# A strand-pairing minibinder on the surface of desulfoferrodoxin

Desulfoferrodoxin is an iron protein of anaerobic microbes. The site considered here poses a mixed chemical problem: a strand whose backbone can pair with a binder, side chains of both charges along it, and a greasy patch of aromatic residues and proline beside it. A binder must satisfy all three at once. The one studied is a 71-residue minibinder, altered by a few substitutions at a time, each set tried on the best design so far. All structures and outcomes here are computed, not measured, and whether any of these designs really binds is unknown.

Target, desulfoferrodoxin: MTQLREVYYCEKCGNVVEVLNEGAPALVCCGVPMEKLEAKTEDASTEKHVPFVQEVEGGVLVKVGQNQAHPMLENHYIKFIEVVRKDKVYRLELKPNDMPEGFFPVKKEDIIEVREWCNLHGFWKS

Starting minibinder: GRRLRDDETLSVSGYARIDGERRRFQAYRERGRVILTIDRDRRAYSRSEAAEVYRREFEDANDEFFLLLVR

Modelled complex:
């Protein structure tokens, strides 16, 4: 059974999907069940992947990472940042050469989770 | 107020009270238009039309992130 906001990955073709409406017990891509991604929070102090949330006027600035910006190269970049609220997910899609950051007009206290997907190193949350 | 650049891609998805019922929705900008899906009804609006639909149909139509899509 899928749950709302879960992210799945196909290791065969690289498809990444997010569940917008929960349903069937399995998602299949390339003939095999997709892998449910568990966002990494830290296992070796990889601050440039773990998103950092900074309160600013009018909302938050989410940076990947706090002290050193993640690369934003054609073959290695942060593809999106998401801010999860009770009933909504806000997504900013990034491209190579963007800054690895985004402003979200939400109060920090209303945020349940901030997460990002790196096209080489997977799913990360703060 | 902050405005989206033409090359920014923002989306919002989730639930809101729309016409008095809690409904699923998704909204994003594509080629200067706002694509708004409510339940399974996907429609494309101009920014001003989307702003009007939002104000008229969504309860408490004051989500600043959604407003970025229409302003």
């Amino acid at each position: 059974m899928t749950q709302l906001r879960e992210v799945y990955y196909c290791e065969k073709c690289g498809n990444v999907v997010e569940v917008l409406n929960e349903g069937a017990p399995a998602l299949v891509c390339c003939g095999v069940p997709m892998e449910k991604l568990e966002a990494k929070t830290e296992d070796a102090s990889t601050e440039k992947h773990v998103p950092f949330v900074q309160e600013v006027e009018g909302g938050v600035l989410v940076k990947v990472g706090q002290n050193q910006a993640h690369p934003m190269l054609e073959n290695h970049y942060i593809k999106f940042i998401e801010v999860v609220r009770k009933d909504k997910v806000y997504r900013l899609e990034l491209k190579p050469n963007d800054m690895p950051e985004g402003f979200f007009p939400v109060k920090k206290e209303d945020i349940i989770e901030v997460r990002e997907w790196c096209n080489l190193h997977g799913f990360w949350k703060s | 107020g902050r405005r989206l650049r033409d090359d920014e891609t923002l989306s919002v998805s989730g639930y809101a009270r729309i016409d008095g019922e809690r409904r699923r929705f998704q909204a994003y900008r594509e080629r200067g238009r706002v694509i708004l899906t409510i339940d399974r009804d996907r429609r494309a609006y101009s920014r001003s039309e989307a702003a009007e639909v939002y104000r008229r149909e969504f309860e408490d139509a004051n989500d600043e992130f959604f407003l970025l899509l229409v302003r």

In the starting model, the binder's first strand, from Thr9 to Tyr15, pairs backbone to backbone with the target's Asp87 to Glu93. Binder Arg22 forms a salt bridge with target Asp87. At the other side, binder Phe65 and Leu68 lie on the greasy patch formed by the target's Tyr90, Phe104 and Pro105.

Step 1. The substitutions are L10M, on the first strand, and E64V, on the second helix. Leu10 packs against the target's Leu92, and Glu64 lies against Pro105. The variant ranks far worse, and the starting design is kept. The model finds no settled placement for it, so no new contacts can be read. Both replacements are hydrophobic, and the old contacts do not explain so large a fall.

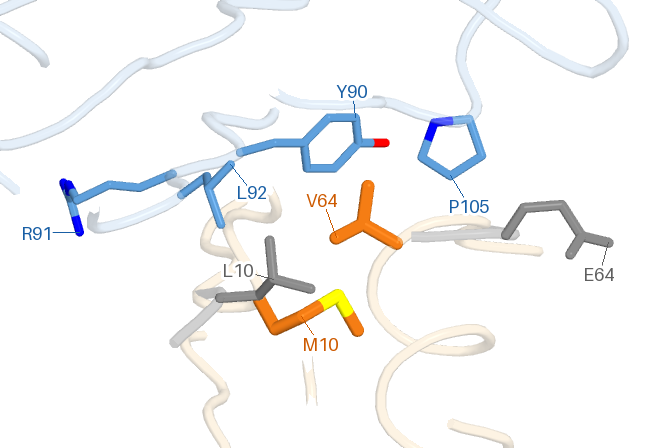
L10M and E64V laid onto the starting design's pose, with old side chains in gray, new ones in orange and the target's Tyr90, Arg91, Leu92 and Pro105 in blue. The close-ups each come from a single predicted structure, whose polar contacts are dashed; the discussion ignores those that don't recur across predictions.

Step 2. D7S, R22Q and E64I are made together. Asp7 gives a backbone hydrogen bond to target Lys95, Arg22 a salt bridge to Asp87, and Glu64 a contact with Pro105. Predicted affinity falls far, and the starting design stands. The binding pose is uncertain. One likely contributor is R22Q, since glutamine is uncharged and cannot keep the salt bridge, but the three effects are not separated.

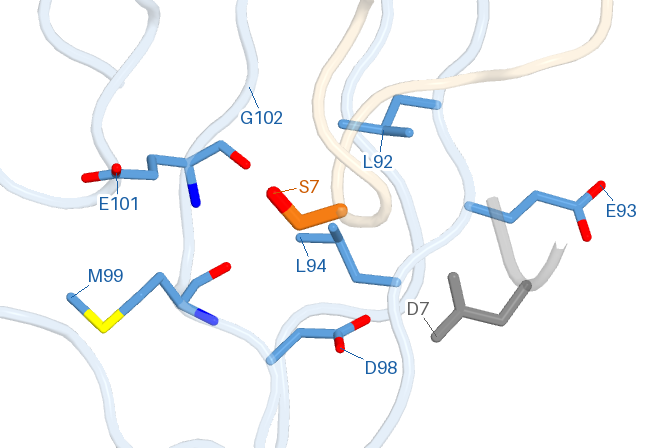
D7S laid onto the earlier design's pose, near the target's Leu92, Glu93, Leu94, Asp98, Met99, Glu101 and Gly102.

Step 3. D63N and F65Y alter the loop before the second helix and the helix itself. Asp63 packs on target Lys88 and Tyr90 and hydrogen-bonds to Tyr90; Phe65 packs on Tyr90, Phe104 and Pro105. This pair ranks far worse and is set aside. No reliable arrangement emerges at the interface. D63N removes a negative charge near Lys88, which may matter, though F65Y could equally be responsible.

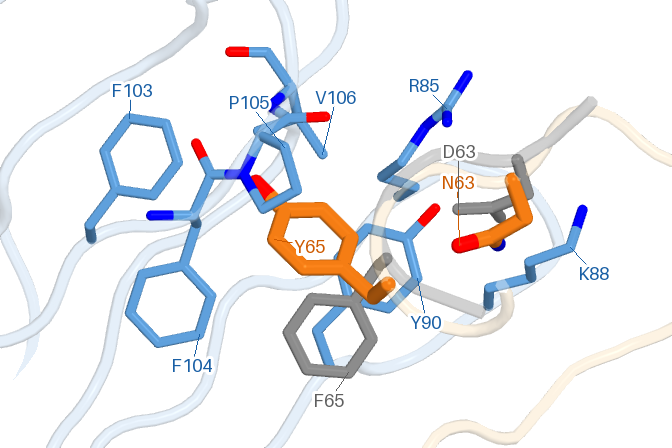
D63N and F65Y laid onto the earlier design's pose, near the target's Arg85, Lys88, Tyr90, Phe103, Phe104, Pro105 and Val106.

Step 4. S11V and L68N are introduced. Ser11 sits mid-strand, pairing with the backbone of target Arg91 and making a further hydrogen bond to that residue; Leu68 packs on Pro105. Predicted affinity decreases greatly, so neither substitution is carried forward. The variant's contacts cannot be trusted. Valine lacks serine's hydroxyl and asparagine is polar where leucine was greasy, so either change could plausibly hurt.

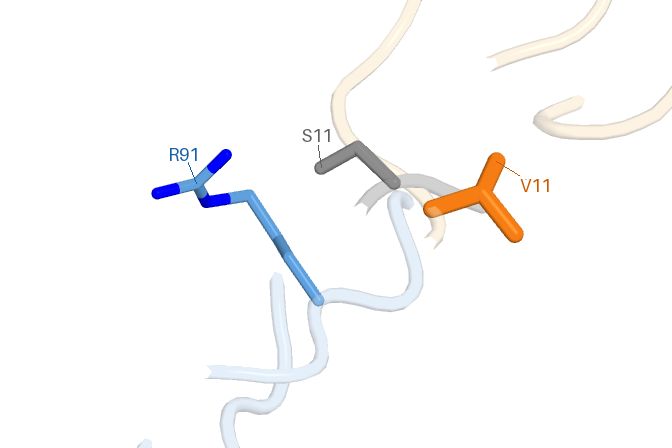
S11V laid onto the earlier design's pose, beside the target's Arg91.

Step 5. D63K reverses a charge, while E64D shortens an acidic side chain by one carbon. Asp63 touches target Lys88 and Tyr90, and Glu64 touches Pro105. The result ranks far worse, leaving the starting design in place. The predicted complex is not well defined. Lysine at position 63 would probably repel Lys88, but the share due to E64D is unknown.

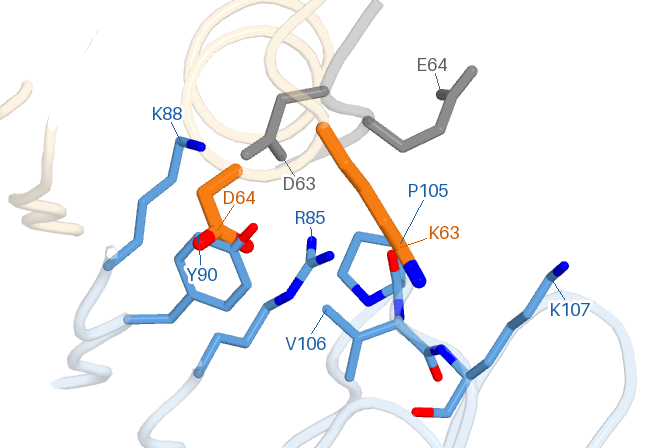
D63K and E64D laid onto the earlier design's pose, near the target's Arg85, Lys88, Tyr90, Pro105, Val106 and Lys107.

Step 6. R22E and D63S both change charge. Arg22, on the second strand, holds target Asp87 in a salt bridge; Asp63 packs on Lys88 and Tyr90 and hydrogen-bonds to Tyr90. Predicted affinity drops steeply, and the starting design remains the reference. Its model gives no dependable interface. Glutamate facing Asp87 would set like charges against each other, a likely penalty, though D63S may add its own.

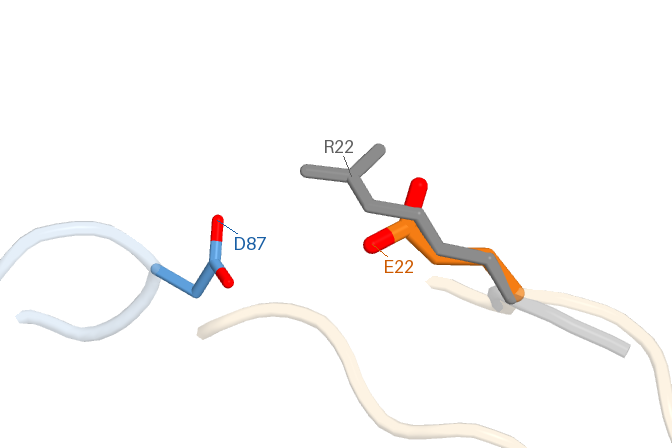
R22E laid onto the earlier design's pose, facing the target's Asp87.

Step 7. R2F places an aromatic ring near the binder's start, and E64M a long hydrophobic chain on the second helix. Arg2 packs on target Phe103 and Glu64 on Pro105. The variant ranks far worse and is not kept. Where its side chains would settle is unclear. Greasy replacements beside Phe103 and Pro105 look reasonable on paper, so the contacts do not explain the loss.

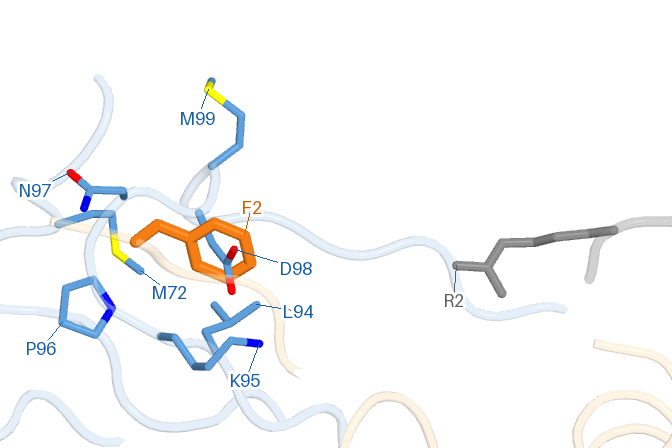
R2F laid onto the earlier design's pose, near the target's Met72, Leu94, Lys95, Pro96, Asn97, Asp98 and Met99.

Step 8. L10A, Q26N and F65R are combined. Leu10 packs on target Leu92, Gln26 makes only slight contact with Leu20, and Phe65 covers Tyr90, Phe104 and Pro105. Predicted affinity falls by a large margin; the starting design is retained. The model does not commit to a pose. The likeliest reason is lost greasy contact, as alanine is small and arginine is charged, but the three changes are not resolved.

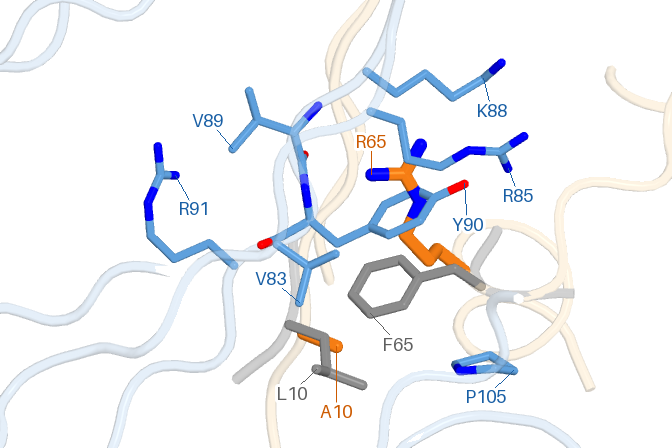
L10A and F65R laid onto the earlier design's pose, near the target's Val83, Arg85, Lys88, Val89, Tyr90, Arg91 and Pro105.

Step 9. Y28R and N62D act at two positions with no steady target contact, one on the second strand and one in the loop before the second helix. The variant ranks far better and becomes the best design so far. Arg28 now forms a salt bridge with target Glu93, a plausible source of the gain. Asp62 still touches nothing steadily, and Asp63 loses its packing on Tyr90. The two substitutions are not tested apart.

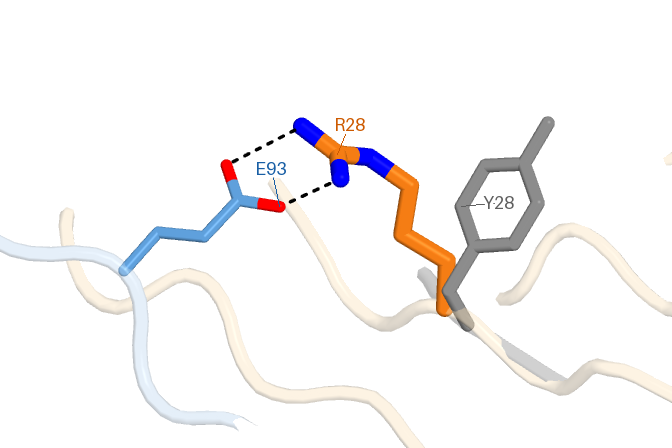
Y28R beside the target's Glu93.

Step 10. S11A, R24P and R28Y are made together, the last restoring the original tyrosine. Ser11 hydrogen-bonds to target Arg91, Arg24 packs on and hydrogen-bonds to Asn21, and Arg28 bridges to Glu93. This version ranks worse, so Ser11, Arg24 and Arg28 stay. Ala11 keeps the backbone pairing and packs on Arg91, while Pro24 and Tyr28 have no steady target contact. Asp7 gains a backbone hydrogen bond to Lys95. Losing the Glu93 salt bridge probably contributes.

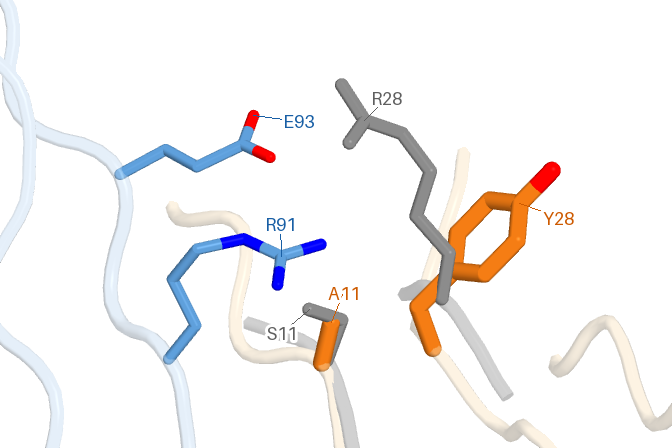
S11A and R28Y near the target's Arg91 and Glu93.

Step 11. T9M and L10F enlarge neighbouring side chains on the first strand. Thr9 pairs with and packs on target Glu93; Leu10 packs on Leu92. Predicted affinity is essentially unchanged, and the previous best is kept. Met9 preserves its contacts, and Phe10 reaches Tyr90 and Phe104 as well as Leu92. Arg5 gains a salt bridge with Asp98 but comes near the like-charged Lys95, and Asp7 gains a backbone hydrogen bond to Lys95. In exchange, Asp63 loses its hydrogen bond to Tyr90, Glu64 its contact with Pro105, and Phe65 its contact with Phe104. Gains and losses may roughly cancel.

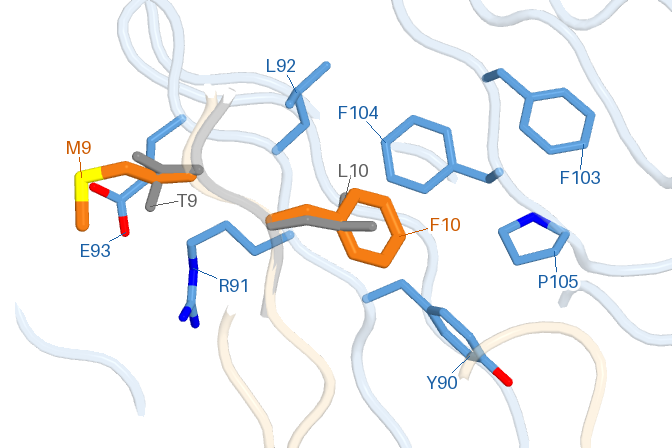
T9M and L10F near the target's Tyr90, Arg91, Leu92, Glu93, Phe103, Phe104 and Pro105.

Step 12. S13T, Y15F and D63S are tried on the step 9 design. Ser13 packs on target Leu20 and pairs with Val89. Tyr15 packs on Leu4, hydrogen-bonds to Asn21 and pairs with Asp87. Asp63 bridges to Arg85 and hydrogen-bonds to Tyr90. The trio ranks far worse and is dropped. Its interface cannot be modelled with confidence. Serine at 63 has no charge to offer Arg85, one possible cause among several.

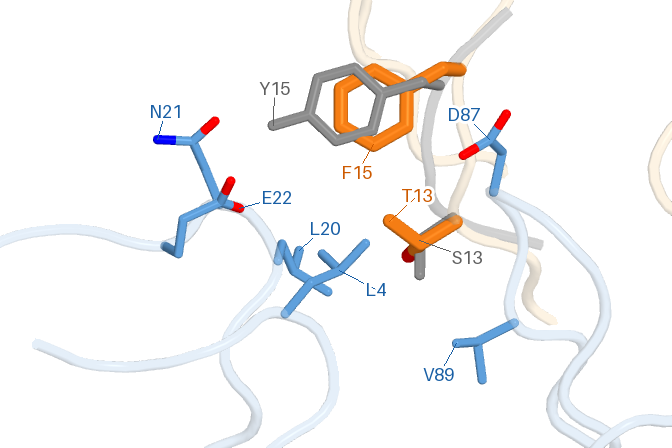
S13T and Y15F laid onto the earlier design's pose, near the target's Leu4, Leu20, Asn21, Glu22, Asp87 and Val89.

Step 13. R2F is paired with F65K. Arg2 packs on target Phe103, and Phe65 on Tyr90, Phe104 and Pro105. Predicted affinity decreases sharply, and the step 9 design holds its place. The prediction offers no firm pose. Lysine's charge probably suits the greasy patch poorly, but R2F leaves the cause shared.

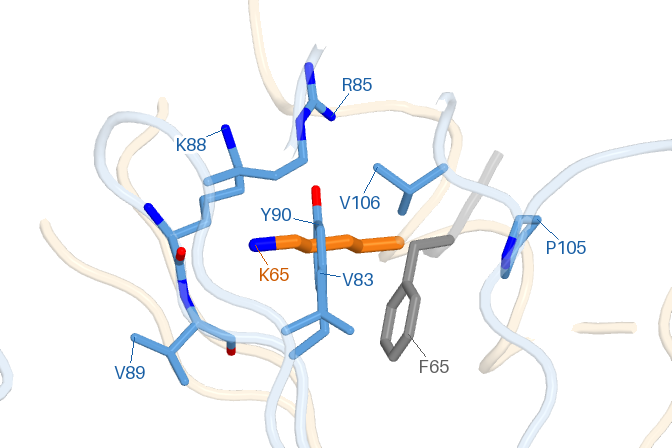
F65K laid onto the earlier design's pose, near the target's Val83, Arg85, Lys88, Val89, Tyr90, Pro105 and Val106.

Step 14. Y15R and Q26Y change one residue on each of the first two strands. Tyr15 packs on target Leu4, hydrogen-bonds to Asn21 and pairs with Asp87; Gln26 only grazes Leu20 and Arg91. The variant ranks better, and both substitutions are carried forward. Arg15 keeps the backbone pairing and gains a salt bridge with Glu22, while Tyr26 packs on Leu20. Asp63 also packs on Tyr90 and bridges to Lys88, though Arg5 sits near Lys95. Added charge pairing and greasy contact plausibly help together.

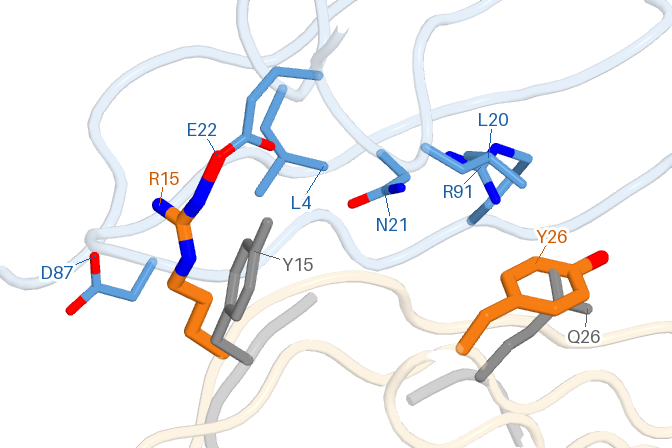
Y15R and Q26Y near the target's Leu4, Leu20, Asn21, Glu22, Asp87 and Arg91.

Step 15. R24A trims the second strand, while L67Y and L68W put aromatic residues on the second helix. Arg24 packs on and hydrogen-bonds to target Asn21, Leu67 has no steady contact, and Leu68 packs on Pro105. Predicted affinity increases, and all three are adopted. Ala24 scarcely meets Asn21, and Tyr67 stays free of steady contact. Trp68 packs on both Phe103 and Pro105, and Ser13 gains a hydrogen bond to Arg91. The wider aromatic surface of tryptophan is a likely reason, though not an isolated one.

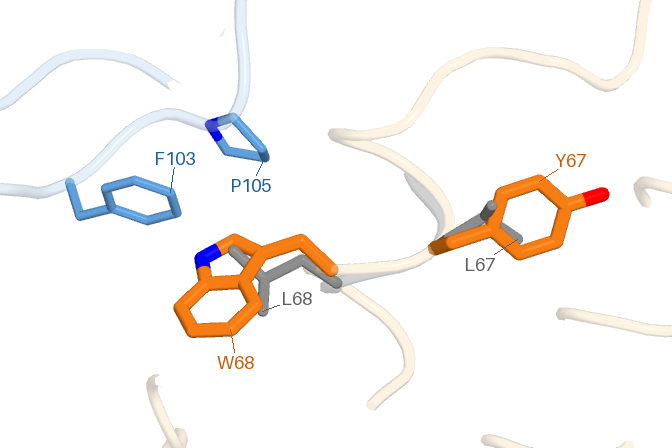
L67Y and L68W near the target's Phe103 and Pro105.

Step 16. S13T and R28Y are applied to the step 15 design. Ser13 packs on target Leu20, pairs with Val89 and hydrogen-bonds to Arg91; Arg28 bridges to Glu93. The pair ranks far worse, and the step 15 design is kept. Thr13 retains the packing and pairing but not the Arg91 bond, and Tyr28 has no steady contact. Arg2 leaves Phe103, and Arg5 loses its salt bridge with Asp98 along with its closeness to Lys95. Leu10 gains Phe104 and Asp62 gains a salt bridge with Arg85, while Asp60 nears the like-charged Asp87. Loss of the Glu93 salt bridge is a probable part of the cost.

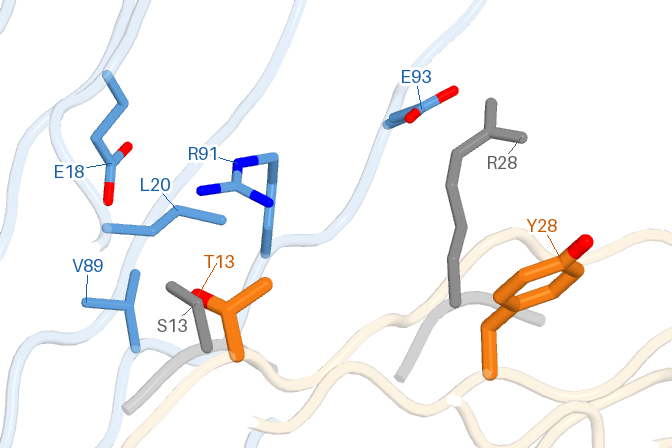
S13T and R28Y near the target's Glu18, Leu20, Val89, Arg91 and Glu93.

The best design overall is the one from step 15, which ranks far better than the starting design.

Final minibinder: GRRLRDDETLSVSGRARIDGERRAFYARRERGRVILTIDRDRRAYSRSEAAEVYRREFEDADDEFFYWLVR

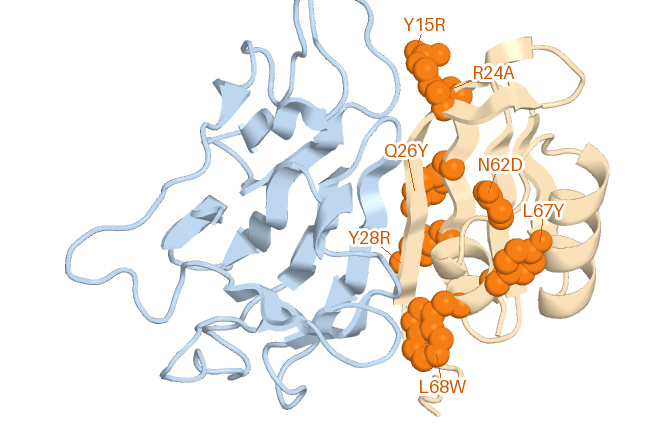
The whole final complex, with the target in pale blue, the binder in pale orange and the side chains that differ from the start as orange spheres.

What this target wants, as far as the predictions favor anything, is a binder strand paired with Asp87 to Glu93 and flanked by matched charges. Arginines at binder positions 15, 22 and 28 answer the target's Glu22, Asp87 and Glu93. Position 28 has the firmest support: arginine arrives with a large gain, and both returns to tyrosine rank worse, though always alongside other changes. Position 63 favors aspartate near Lys88 and Tyr90; asparagine, serine and lysine all appear in variants that rank far worse.

Over the greasy patch, position 65 favors phenylalanine, since tyrosine, arginine and lysine each accompany large losses. Position 68 favors a broad aromatic such as tryptophan, and asparagine there is a doubtful choice. Tyrosine at 26 suits Leu20. On the strand, serine is the safer choice at 11 and 13, while position 10 seems to accept phenylalanine as well as leucine. Position 24 tolerates alanine despite losing its hold on Asn21.

Best avoided are acidic or neutral residues facing Asp87 and charged ones on the aromatic patch. Changes at Arg2 and Glu64 also coincide with large losses, but the contacts do not say why, and no single substitution there was tested alone.